# Changing an antibody Fv against an Azospirillum HTH protein

The target is an HTH cro/C1-type domain-containing protein from Azospirillum.

Target sequence: METPPKTDIAAALNRVLLTRKERLRSKNHWAGLAKIPTTTVLDAFKGSNSTIDTLTKLAEGAGMTLAELLAHGDPDWEVQVKIRNTFRSWTIEDVDGLIRLLERRSGPRDSDAS

Starting Fv: VH: EVQLEQSGAELMKPGASVKISCKATGYTSPKYWIEWIKQRPGHSLEWIGEIYLKDGETYYNEKVKGKVTFTADASSNTAYMQLSSLTSEDSAVYYCARGDSELSYWGQGTTLTVSS VL: DIELTQSPATLSVTPGDSVSLSCRASQSIDDDLHWYQQKSHESPRLLIKYASELHSGIPSRFSGSGSGTDFTLSINSVETEDFGVYFCQQEDGNKLTFGGGTKLDIK

The predicted pose of the binder on its target:
């Protein structure tokens, strides 16, 4: 049985802090970069509800988008983060080009719903 | 081991501008903050601000807004601090430093003397 | 803004004496306090991090204690190389704040 993965905000924050430790020296430093109170950040790390505005400020302080921050909270976060980083500069034309290449190798044109 | 090497002493006239450099060696990644700290003779250390070397993002002490501009060259691991409209109050030793919450690495300091 | 107040301003001692230097924060900062030594004409050097954690390579005669608002740097049996100025520092967001310093002089 497969259940939908849930985004874990506290886990996301811990993983971002760990993987960005050269940018985010501490929870306190991150709060300063995000221009929010340190207590707000500490509460977020404890699993308190955070507003979208707070999470957006934290993401900006970490040098990433909110979507990228939230990806760190998924069970498969390492893969998700790697995919986002790998394709950050790609255009839709680049993606379409790759998909067309893969479709030529796999046979009939209608077999790929991408 | 990381080392921070600063540019040499400067003697400047009031109203001029000066640019002080801080080059990191022994480390190849530009993914770190450089802190800039001022120390006037007989005074304590005063935080000026910080710059993230990779992308040049800056934060300044409110007290120095308009006086100081940070820039960075990530390819050479060098941070710069420019001081404008110099006055005698700008005469000090300026340090660059790097670390986490605490500052583990310090440059040797750059002495700026502003004299008419 | 958080202020750090160091005392005494100057402390004159003979090598072999044991000393304590004080740093007081204007509001609680838990253990987010660091200590530095600055010898004449030199850059500051990190001694103690997070109030009590000895930095790598620092002699064990240095120790730190305290939390909240009152912090102490202790030097057990001062050596001639220990004379200089000692600063405390904390991080308030991304802003760094330093104390006024305590000068440790030879008597």
């Amino acid at each position: 049985m497969e259940t939908p993965p849930k985004t874990d905000i506290a886990a996301a924050l811990n993983r971002v802090l760990l993987t960005r430790k050269e940018r985010l020296r501490s929870k306190n430093h991150w709060a300063g970069l995000a221009k929010i109170p340190t207590t707000t950040v500490l509460d977020a790390f404890k699993g308190s509800n955070s507003t979208i505005d707070t999470l957006t400020k934290l993401a900006e302080g970490a040098g990433m988008t909110l979507a990228e921050l939230l990806a760190h909270g998924d069970p498969d976060w390492e893969v998700q983060v790697k995919i986002r980083n790998t394709f950050r500069s790609w255009t839709i034309e680049d993606v379409d080009g790759l998909i067309r290449l893969l479709e030529r190798r796999s046979g009939p044109r209608d077999s790929d719903a991408s | 081991e990381v080392q921070l090497e600063q540019s040499g002493a400067e003697l400047m006239k009031p109203g001029a501008s000066v640019k002080i450099s801080c080059k990191a060696t022994g480390y190849t990644s530009p993914k770190y903050w450089i802190e800039w700290i001022k120390q006037r003779p007989g005074h304590s250390l005063e935080w000026i601000g910080e710059i993230y070397l990779k992308d040049g993002e800056t934060y300044y002490n409110e007290k120095v807004k308009g006086k100081v501009t940070f820039t960075a060259d990530a390819s050479s691991n060098t941070a710069y601090m420019q001081l404008s409209s110099l006055t005698s109050e700008d005469s000090a030793v300026y340090y660059c430093a790097r670390g986490d919450s605490e500052l583990s690495y310090w440059g040797q300091g750059t002495t700026l003397t502003v004299s008419s | 803004d958080i202020e750090l107040t160091q005392s005494p301003a100057t402390l004159s001692v003979t090598p072999g004496d044991s000393v304590s230097l004080s740093c007081r924060a204007s509001q609680s900062i838990d253990d987010d306090l660091h200590w530095y030594q600055q010898k004449s004409h030199e850059s500051p050097r990190l001694l103690i991090k997070y109030a009590s954690e000895l930095h790598s390579g620092i002699p064990s005669r240095f120790s730190g204690s305290g939390s909240g608002t009152d912090f102490t740097l202790s030097i057990n049996s001062v050596e001639t190389e220990d004379f200089g100025v000692y600063f405390c520092q904390q991080e308030d967001g991304n802003k760094l704040t330093f104390g006024g310093g305590t000068k440790l002089d030879i008597k």

All structures and binding effects here are computed rather than measured, so they may be mistaken.

## Design 1: H:S29R/H:Y59I

Following H:S29R/H:Y59I, the complex shows weaker predicted binding than the starting Fv, which stays the template (the best design so far). H: and L: mark the binder's heavy and light chains, target residues have no prefix, and each chain is numbered sequentially.

H:S29 has no stable target contact, while the H:Y59 ring rests against L33. Isoleucine may fall short of that leucine, but the variant cannot be placed reliably, and either change could be responsible.

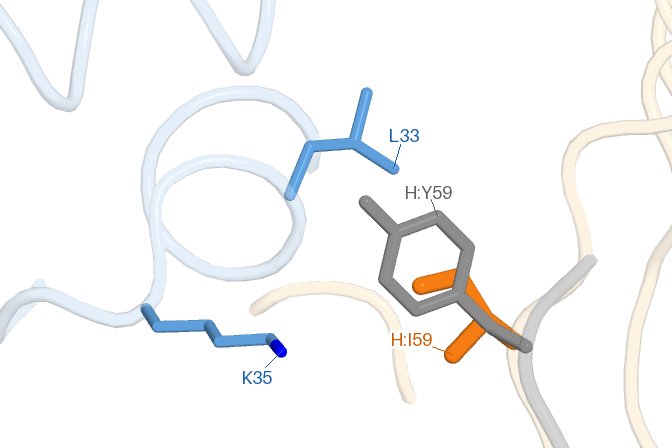
H:Y59I beside L33 and K35, with the old side chain in gray, the new one in orange and target residues in blue. Throughout, dashed lines are the polar contacts of just the one model drawn; the description keeps to bonds found in a majority of the models.

## Design 2: H:D55Y

Introduce H:D55Y and what you get is a decline in predicted binding. The aspartate, in CDR-H2, only grazes R23, and the tyrosine version gives no trustworthy complex. Even without close contact, a small acid probably suits the neighborhood of an arginine better than a bulky neutral ring does.

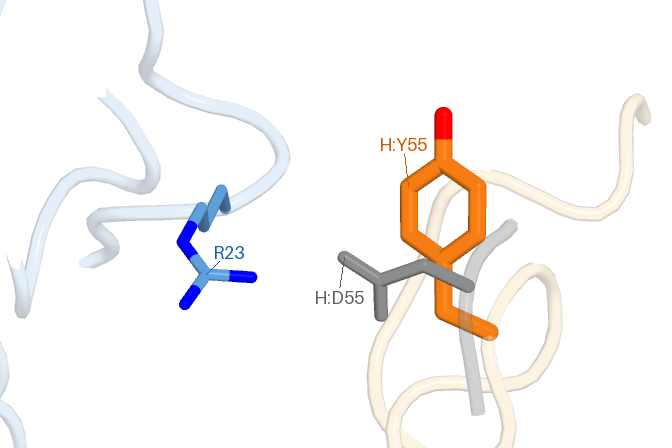
H:D55Y shown with target residue R23.

## Design 3: H:E50D

As a result of H:E50D, predicted affinity rises, and this becomes the template. The contacts don't readily explain why. The shorter acid gives up a salt bridge to R25 and a hydrogen bond to H29, while L:E91 loses hydrogen bonds to S26 and N28. In exchange, H:D55 pairs with R23 and H:D100 settles against R25, so the benefit may come from the surrounding loops readjusting.

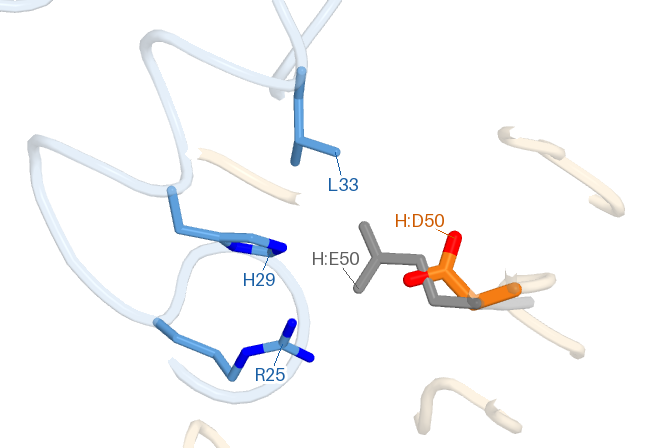
H:E50D shown with R25, H29 and L33 of the target.

## Design 4: H:Y52W/L:G93V

With H:Y52W/L:G93V in place, the target is predicted to be engaged far worse than by the template. H:Y52 lies against R23, and the L:G93 backbone, in CDR-L3, hydrogen-bonds to N28. A larger ring might crowd the arginine, or a beta-branched valine might strain the loop, but there is no dependable structure to tell these apart.

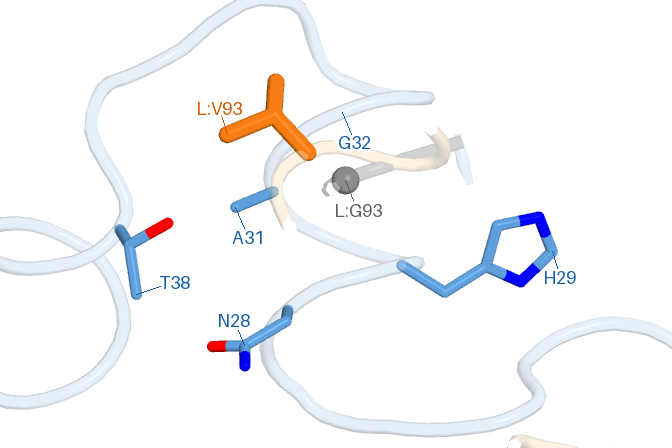
L:G93V among target residues N28, H29, A31, G32 and T38.

## Design 5: H:Y52H/H:Y59Q/L:D92N/L:N94H

For the modelled complex, H:Y52H/H:Y59Q/L:D92N/L:N94H is a strongly affinity-reducing combination. In the template, H:Y52 covers R23, and H:Y59 both touches L33 and bonds to its backbone. L:N94 meets G32 and L33, while L:D92 just reaches N28. The variant has no convincing binding mode. Trading two tyrosines for smaller polar residues is a plausible cost, though none of the four changes is isolated.

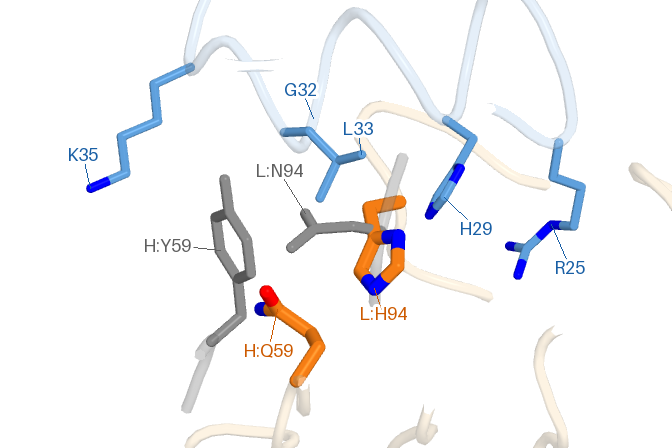
L:N94H and H:Y59Q with target residues R25, H29, G32, L33 and K35.

## Design 6: H:Y52F/L:G93M

H:Y52F/L:G93M makes the Fv a stronger predicted binder, and both changes carry forward. H:F52 keeps the ring against R23 and also contacts E22. L:M93 retains a backbone bond with N28, adds one to T38, and stretches along K35, I36 and P37, surface that glycine has no side chain to cover.

Elsewhere, H:D50 pairs with R25, and H:S101 and L:D32 bond to S26 and N28 respectively, although some contact with L33 goes. The extra packing probably helps, but the credit belongs to the pair.

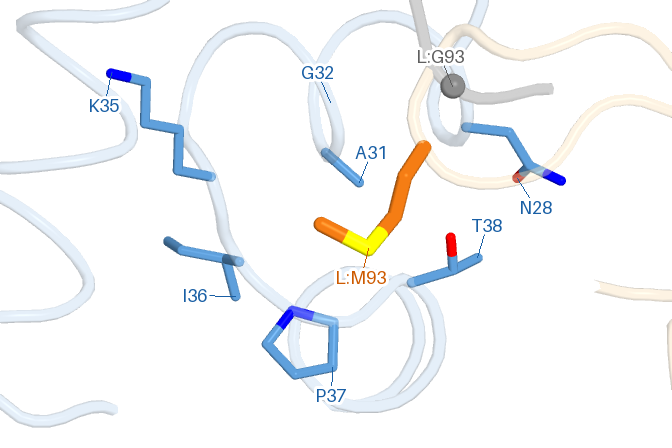
L:G93M with target residues including N28, K35, I36, P37 and T38.

## Design 7: H:Y32K/L:E91Q

Following H:Y32K/L:E91Q, computed binding is impaired. L:E91 forms a salt bridge with R25 and hydrogen bonds with S26 and N28, whereas the similarly sized but neutral glutamine only skims this patch. CDR-H3 also loses hydrogen bonds to R25 and S26. H:K32 moves against E22, but H:K31 lets go of it. The missing charge beside R25 seems the likelier problem.

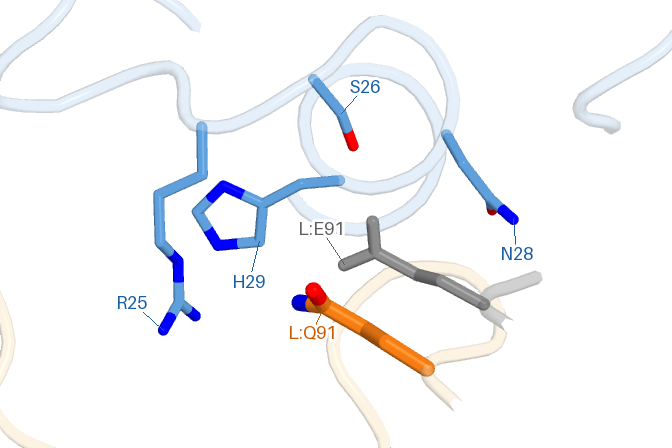
L:E91Q with R25, S26, N28 and H29 of the target.

## Design 8: H:Y32N/L:N94G

Introduce H:Y32N/L:N94G and you get better predicted binding and a new template. In CDR-H1, H:N32 sits against E22, which the tyrosine hardly reaches. L:G94 sacrifices packing with H29 and G32, but its backbone keeps the bond to N28 and gains one to R25, perhaps through glycine's flexibility. H:K54 also pairs with E22 as the bridge from H:D55 to R23 opens, so several effects are mixed together.

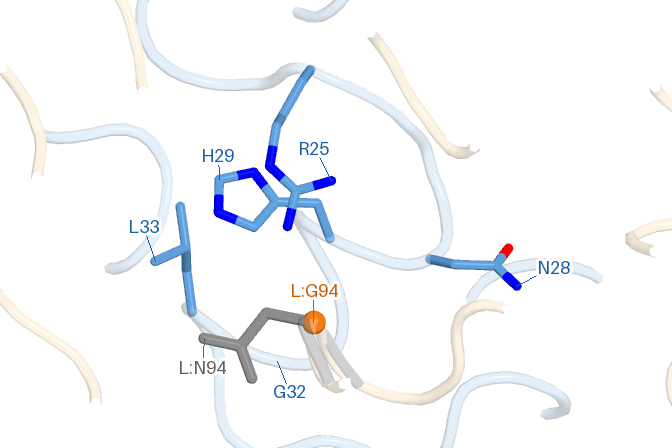
L:N94G with target residues R25, N28, H29, G32 and L33.

## Design 9: H:F52N/L:D92G

As a result of H:F52N/L:D92G, a great deal of predicted affinity is lost. The phenyl ring's packing against E22 and R23 gives way to a hydrogen bond with the E22 backbone, and glycine drops the bond from L:D92 to T38. A flat ring can cover the aliphatic stems of charged side chains, and a new polar contact may be poor compensation, though either change could contribute.

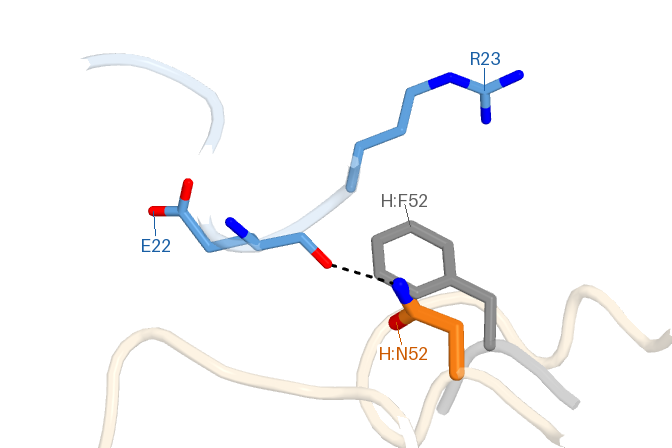
H:F52N beside E22 and R23 of the target.

## Design 10: H:D50N/H:D100S

With H:D50N/H:D100S in place, the Fv is expected to hold the target less well than the template does. H:N50 cannot keep the salt bridge to R25, and L:G94 loses its bond to the same arginine. H:S100 preserves its backbone bond to R25 and adds packing there. That points toward position 50, although both changes remove negative charge near R25.

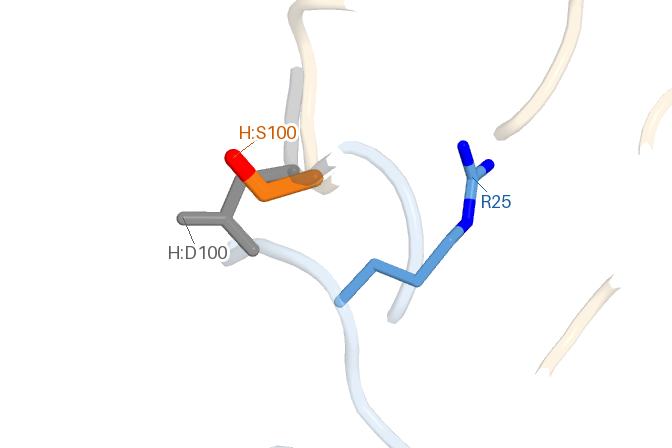
H:D100S next to target residue R25.

## Design 11: H:N32D/H:E35Y/H:E57R/L:G94A

For the Fv bound to its target, H:N32D/H:E35Y/H:E57R/L:G94A sharply reduces computed affinity. It removes the acids that pair with R25 (H:E35) and R23 (H:E57), puts a negative charge at a position touching E22, and adds a methyl to the glycine that bonds to R25 and N28. Repulsion and crowding are reasonable suspects, but no reliable complex emerges to confirm them.

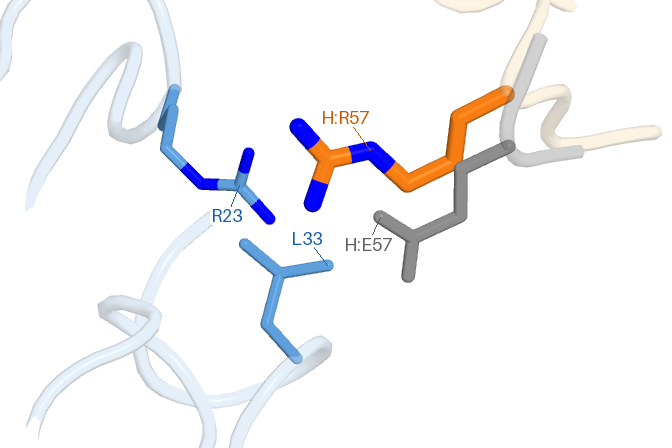
H:E57R with target residues R23 and L33.

## Design 12: H:D50E/H:E57F/H:D100R/H:S104D

H:D50E/H:E57F/H:D100R/H:S104D renders the binder more potent in prediction, and all four changes enter the template. H:F57 trades a salt bridge with R23 for packing across R23, L33 and G61, while H:D55 takes over the charge pairing. H:E50 keeps the bridge to R25 and reaches H29 again. H:R100 lies along R25 and bonds to the backbones of K21 and R25. H:D104 makes no lasting contact.

No single change can claim the gain. Notice that this reverses design 3, so the preferred acid length at position 50 may depend on its neighbors.

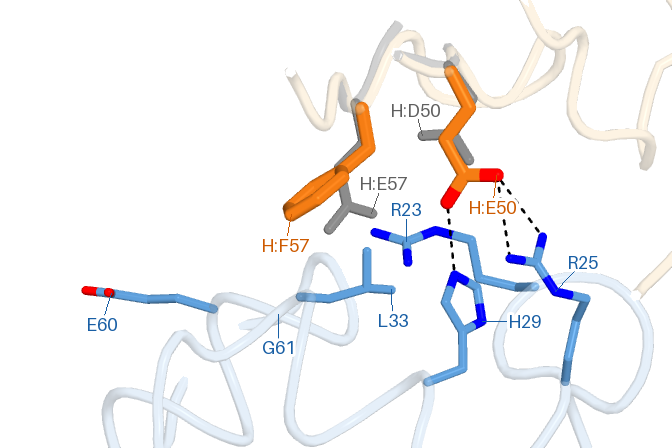
H:E57F and H:D50E with R23, R25, H29, L33 and G61, the old binder overlaid on the new pose.

## Design 13: H:D55E/H:Y59F

Following H:D55E/H:Y59F, the complex shows much poorer predicted binding. Both changes look conservative, yet H:E55 loses the salt bridge to R23. H:F59 lacks the hydroxyl that bonds to the G32 backbone and also comes away from G32 and L33. Nearby, H:F57 loses R23 and G61, suggesting that much of CDR-H2 is unseated.

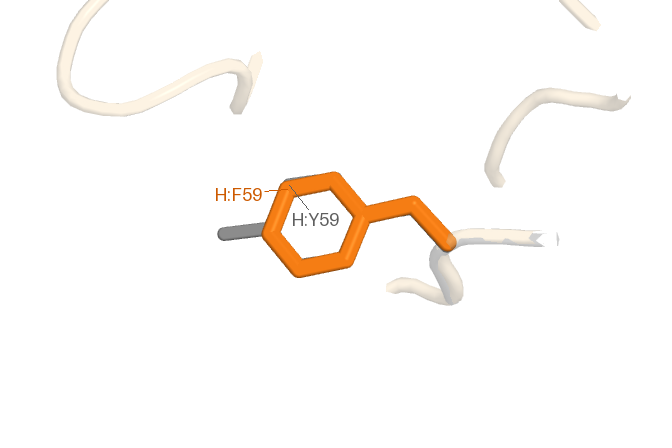
H:Y59F with the old binder overlaid on the new pose and no target residue near enough to draw.

## Design 14: H:R100Q/L:M93L

Introduce H:R100Q/L:M93L and there is little shift in predicted binding, so the template stays. Leucine reproduces methionine's backbone bond to N28 and its packing, now against A31 and G32. H:Q100 only brushes K21 and R25, which suggests that the arginine's hydrogen bonds are worth less than they appear.

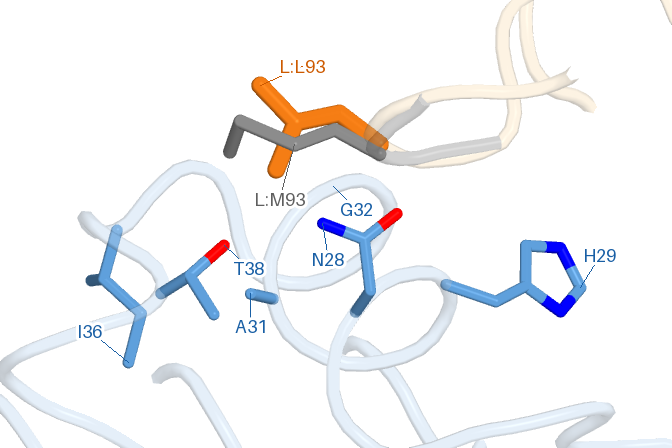
L:M93L with target residues including N28, A31 and G32.

## Design 15: H:D55E/H:F57Y

As a result of H:D55E/H:F57Y, modelled affinity falls steeply. This time H:E55 keeps the salt bridge to R23, but H:Y57 contacts only R23, leaving L33 and G61. The added hydroxyl may fit that patch poorly, or the longer acid may displace the ring. H:D55E is shared with design 13, which makes it a suspect without isolating it.

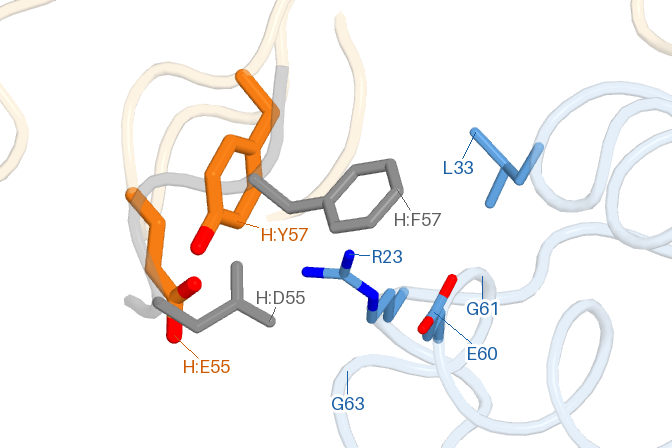
H:F57Y and H:D55E with target residues R23, L33, E60, G61 and G63.

## Design 16: L:M93Q

With L:M93Q in place, the target is predicted to be engaged about as well as by the template, which keeps its methionine. Glutamine stays against G32 and exchanges the A31 and N28 contacts for hydrogen bonds to T38 and the I36 backbone. Polar and nonpolar contacts appear to serve about equally here.

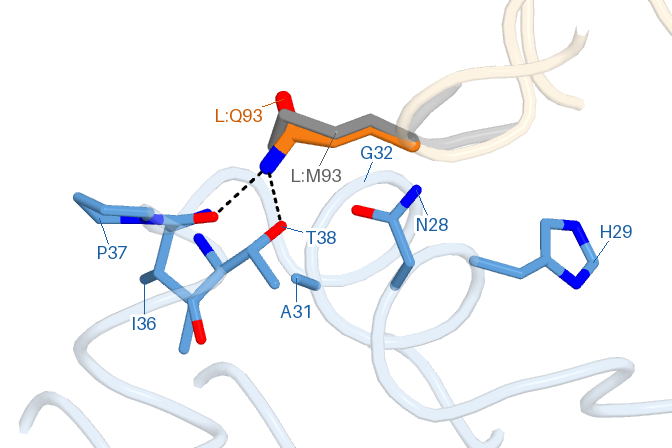
L:M93Q with target residues including N28, A31, G32, I36 and T38.

## Design 17: H:F52L/L:G94N

For the predicted complex, H:F52L/L:G94N is a severely affinity-reducing pair. Leucine removes the ring lying on E22 and R23, and asparagine restores a side chain where glycine now lightly touches R25, N28 and H29. The resulting pose is too uncertain to read. Together with design 9, this hints that position 52 needs a ring, although the light-chain change may also hurt.

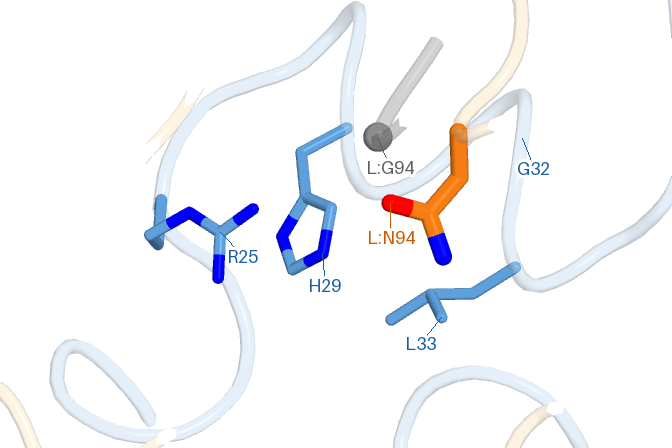
L:G94N with R25, H29, G32 and L33 of the target.

## Design 18: H:Y59F/L:M93Q

H:Y59F/L:M93Q leaves the binder's predicted potency about where it was, and neither change is kept. L:Q93 repeats its contacts from design 16, and H:F59 loses the bond to G32 but still lies against G32 and L33. Since L:M93Q alone is roughly neutral, the tyrosine hydroxyl looks dispensable, adding to the suspicion of H:D55E in design 13.

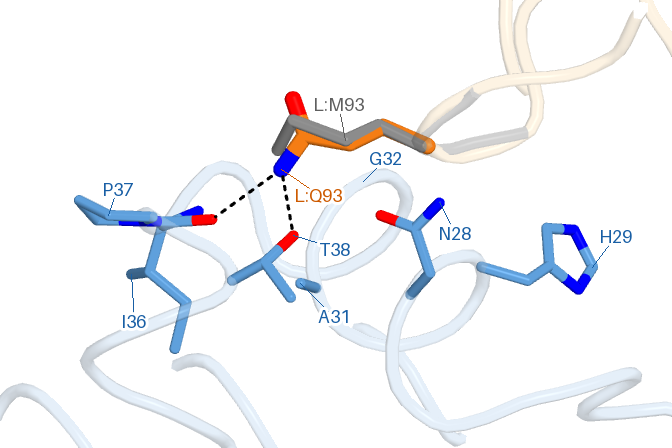
L:M93Q shown near target residues including G32, I36, P37 and T38.

## The resulting Fv and what the target wants

The best overall is design 12, with a confidently modelled interface and far better predicted binding than the start. Its net changes are H:Y32N/H:Y52F/H:E57F/H:D100R/H:S104D/L:G93M/L:N94G.

Final Fv: VH: EVQLEQSGAELMKPGASVKISCKATGYTSPKNWIEWIKQRPGHSLEWIGEIFLKDGFTYYNEKVKGKVTFTADASSNTAYMQLSSLTSEDSAVYYCARGRSELDYWGQGTTLTVSS VL: DIELTQSPATLSVTPGDSVSLSCRASQSIDDDLHWYQQKSHESPRLLIKYASELHSGIPSRFSGSGSGTDFTLSINSVETEDFGVYFCQQEDMGKLTFGGGTKLDIK

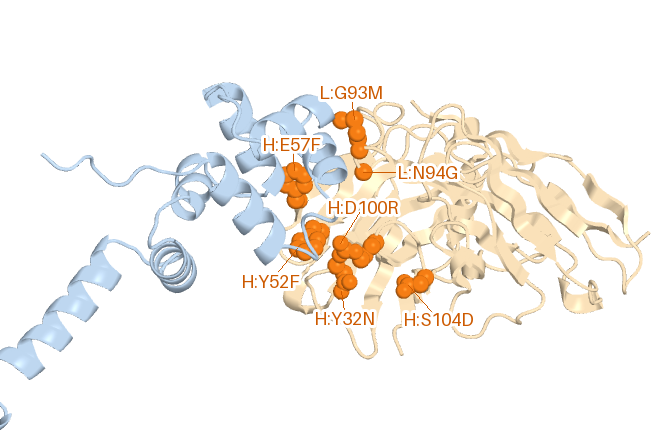
The whole final complex, with the target in pale blue, the binder in pale orange and side chains that differ from the start as orange spheres.

The predictions favor acids around the target's R23 and R25. R25 pairs with H:E35, L:E91 and either glutamate or aspartate at H:50, while R23 seems best served by the short H:D55.

They also favor aromatic packing around those charges: H:W33 (never varied) against R23, H29 and L33, H:F52 against E22 and R23, H:F57 across R23, L33 and G61, and tyrosine or phenylalanine at H:59 against G32 and L33. Beside the N28–G32 stretch, methionine, leucine or glutamine suits L:93, with glycine next door at L:94. H:100 appears to accept glutamine as well as arginine.

The predictions discourage neutralizing the acids paired with R25, enlarging H:D55, putting arginine or tyrosine at H:57, and replacing the six-membered ring at H:52. Most of these warnings come from combined changes, so they are strongest where several designs agree.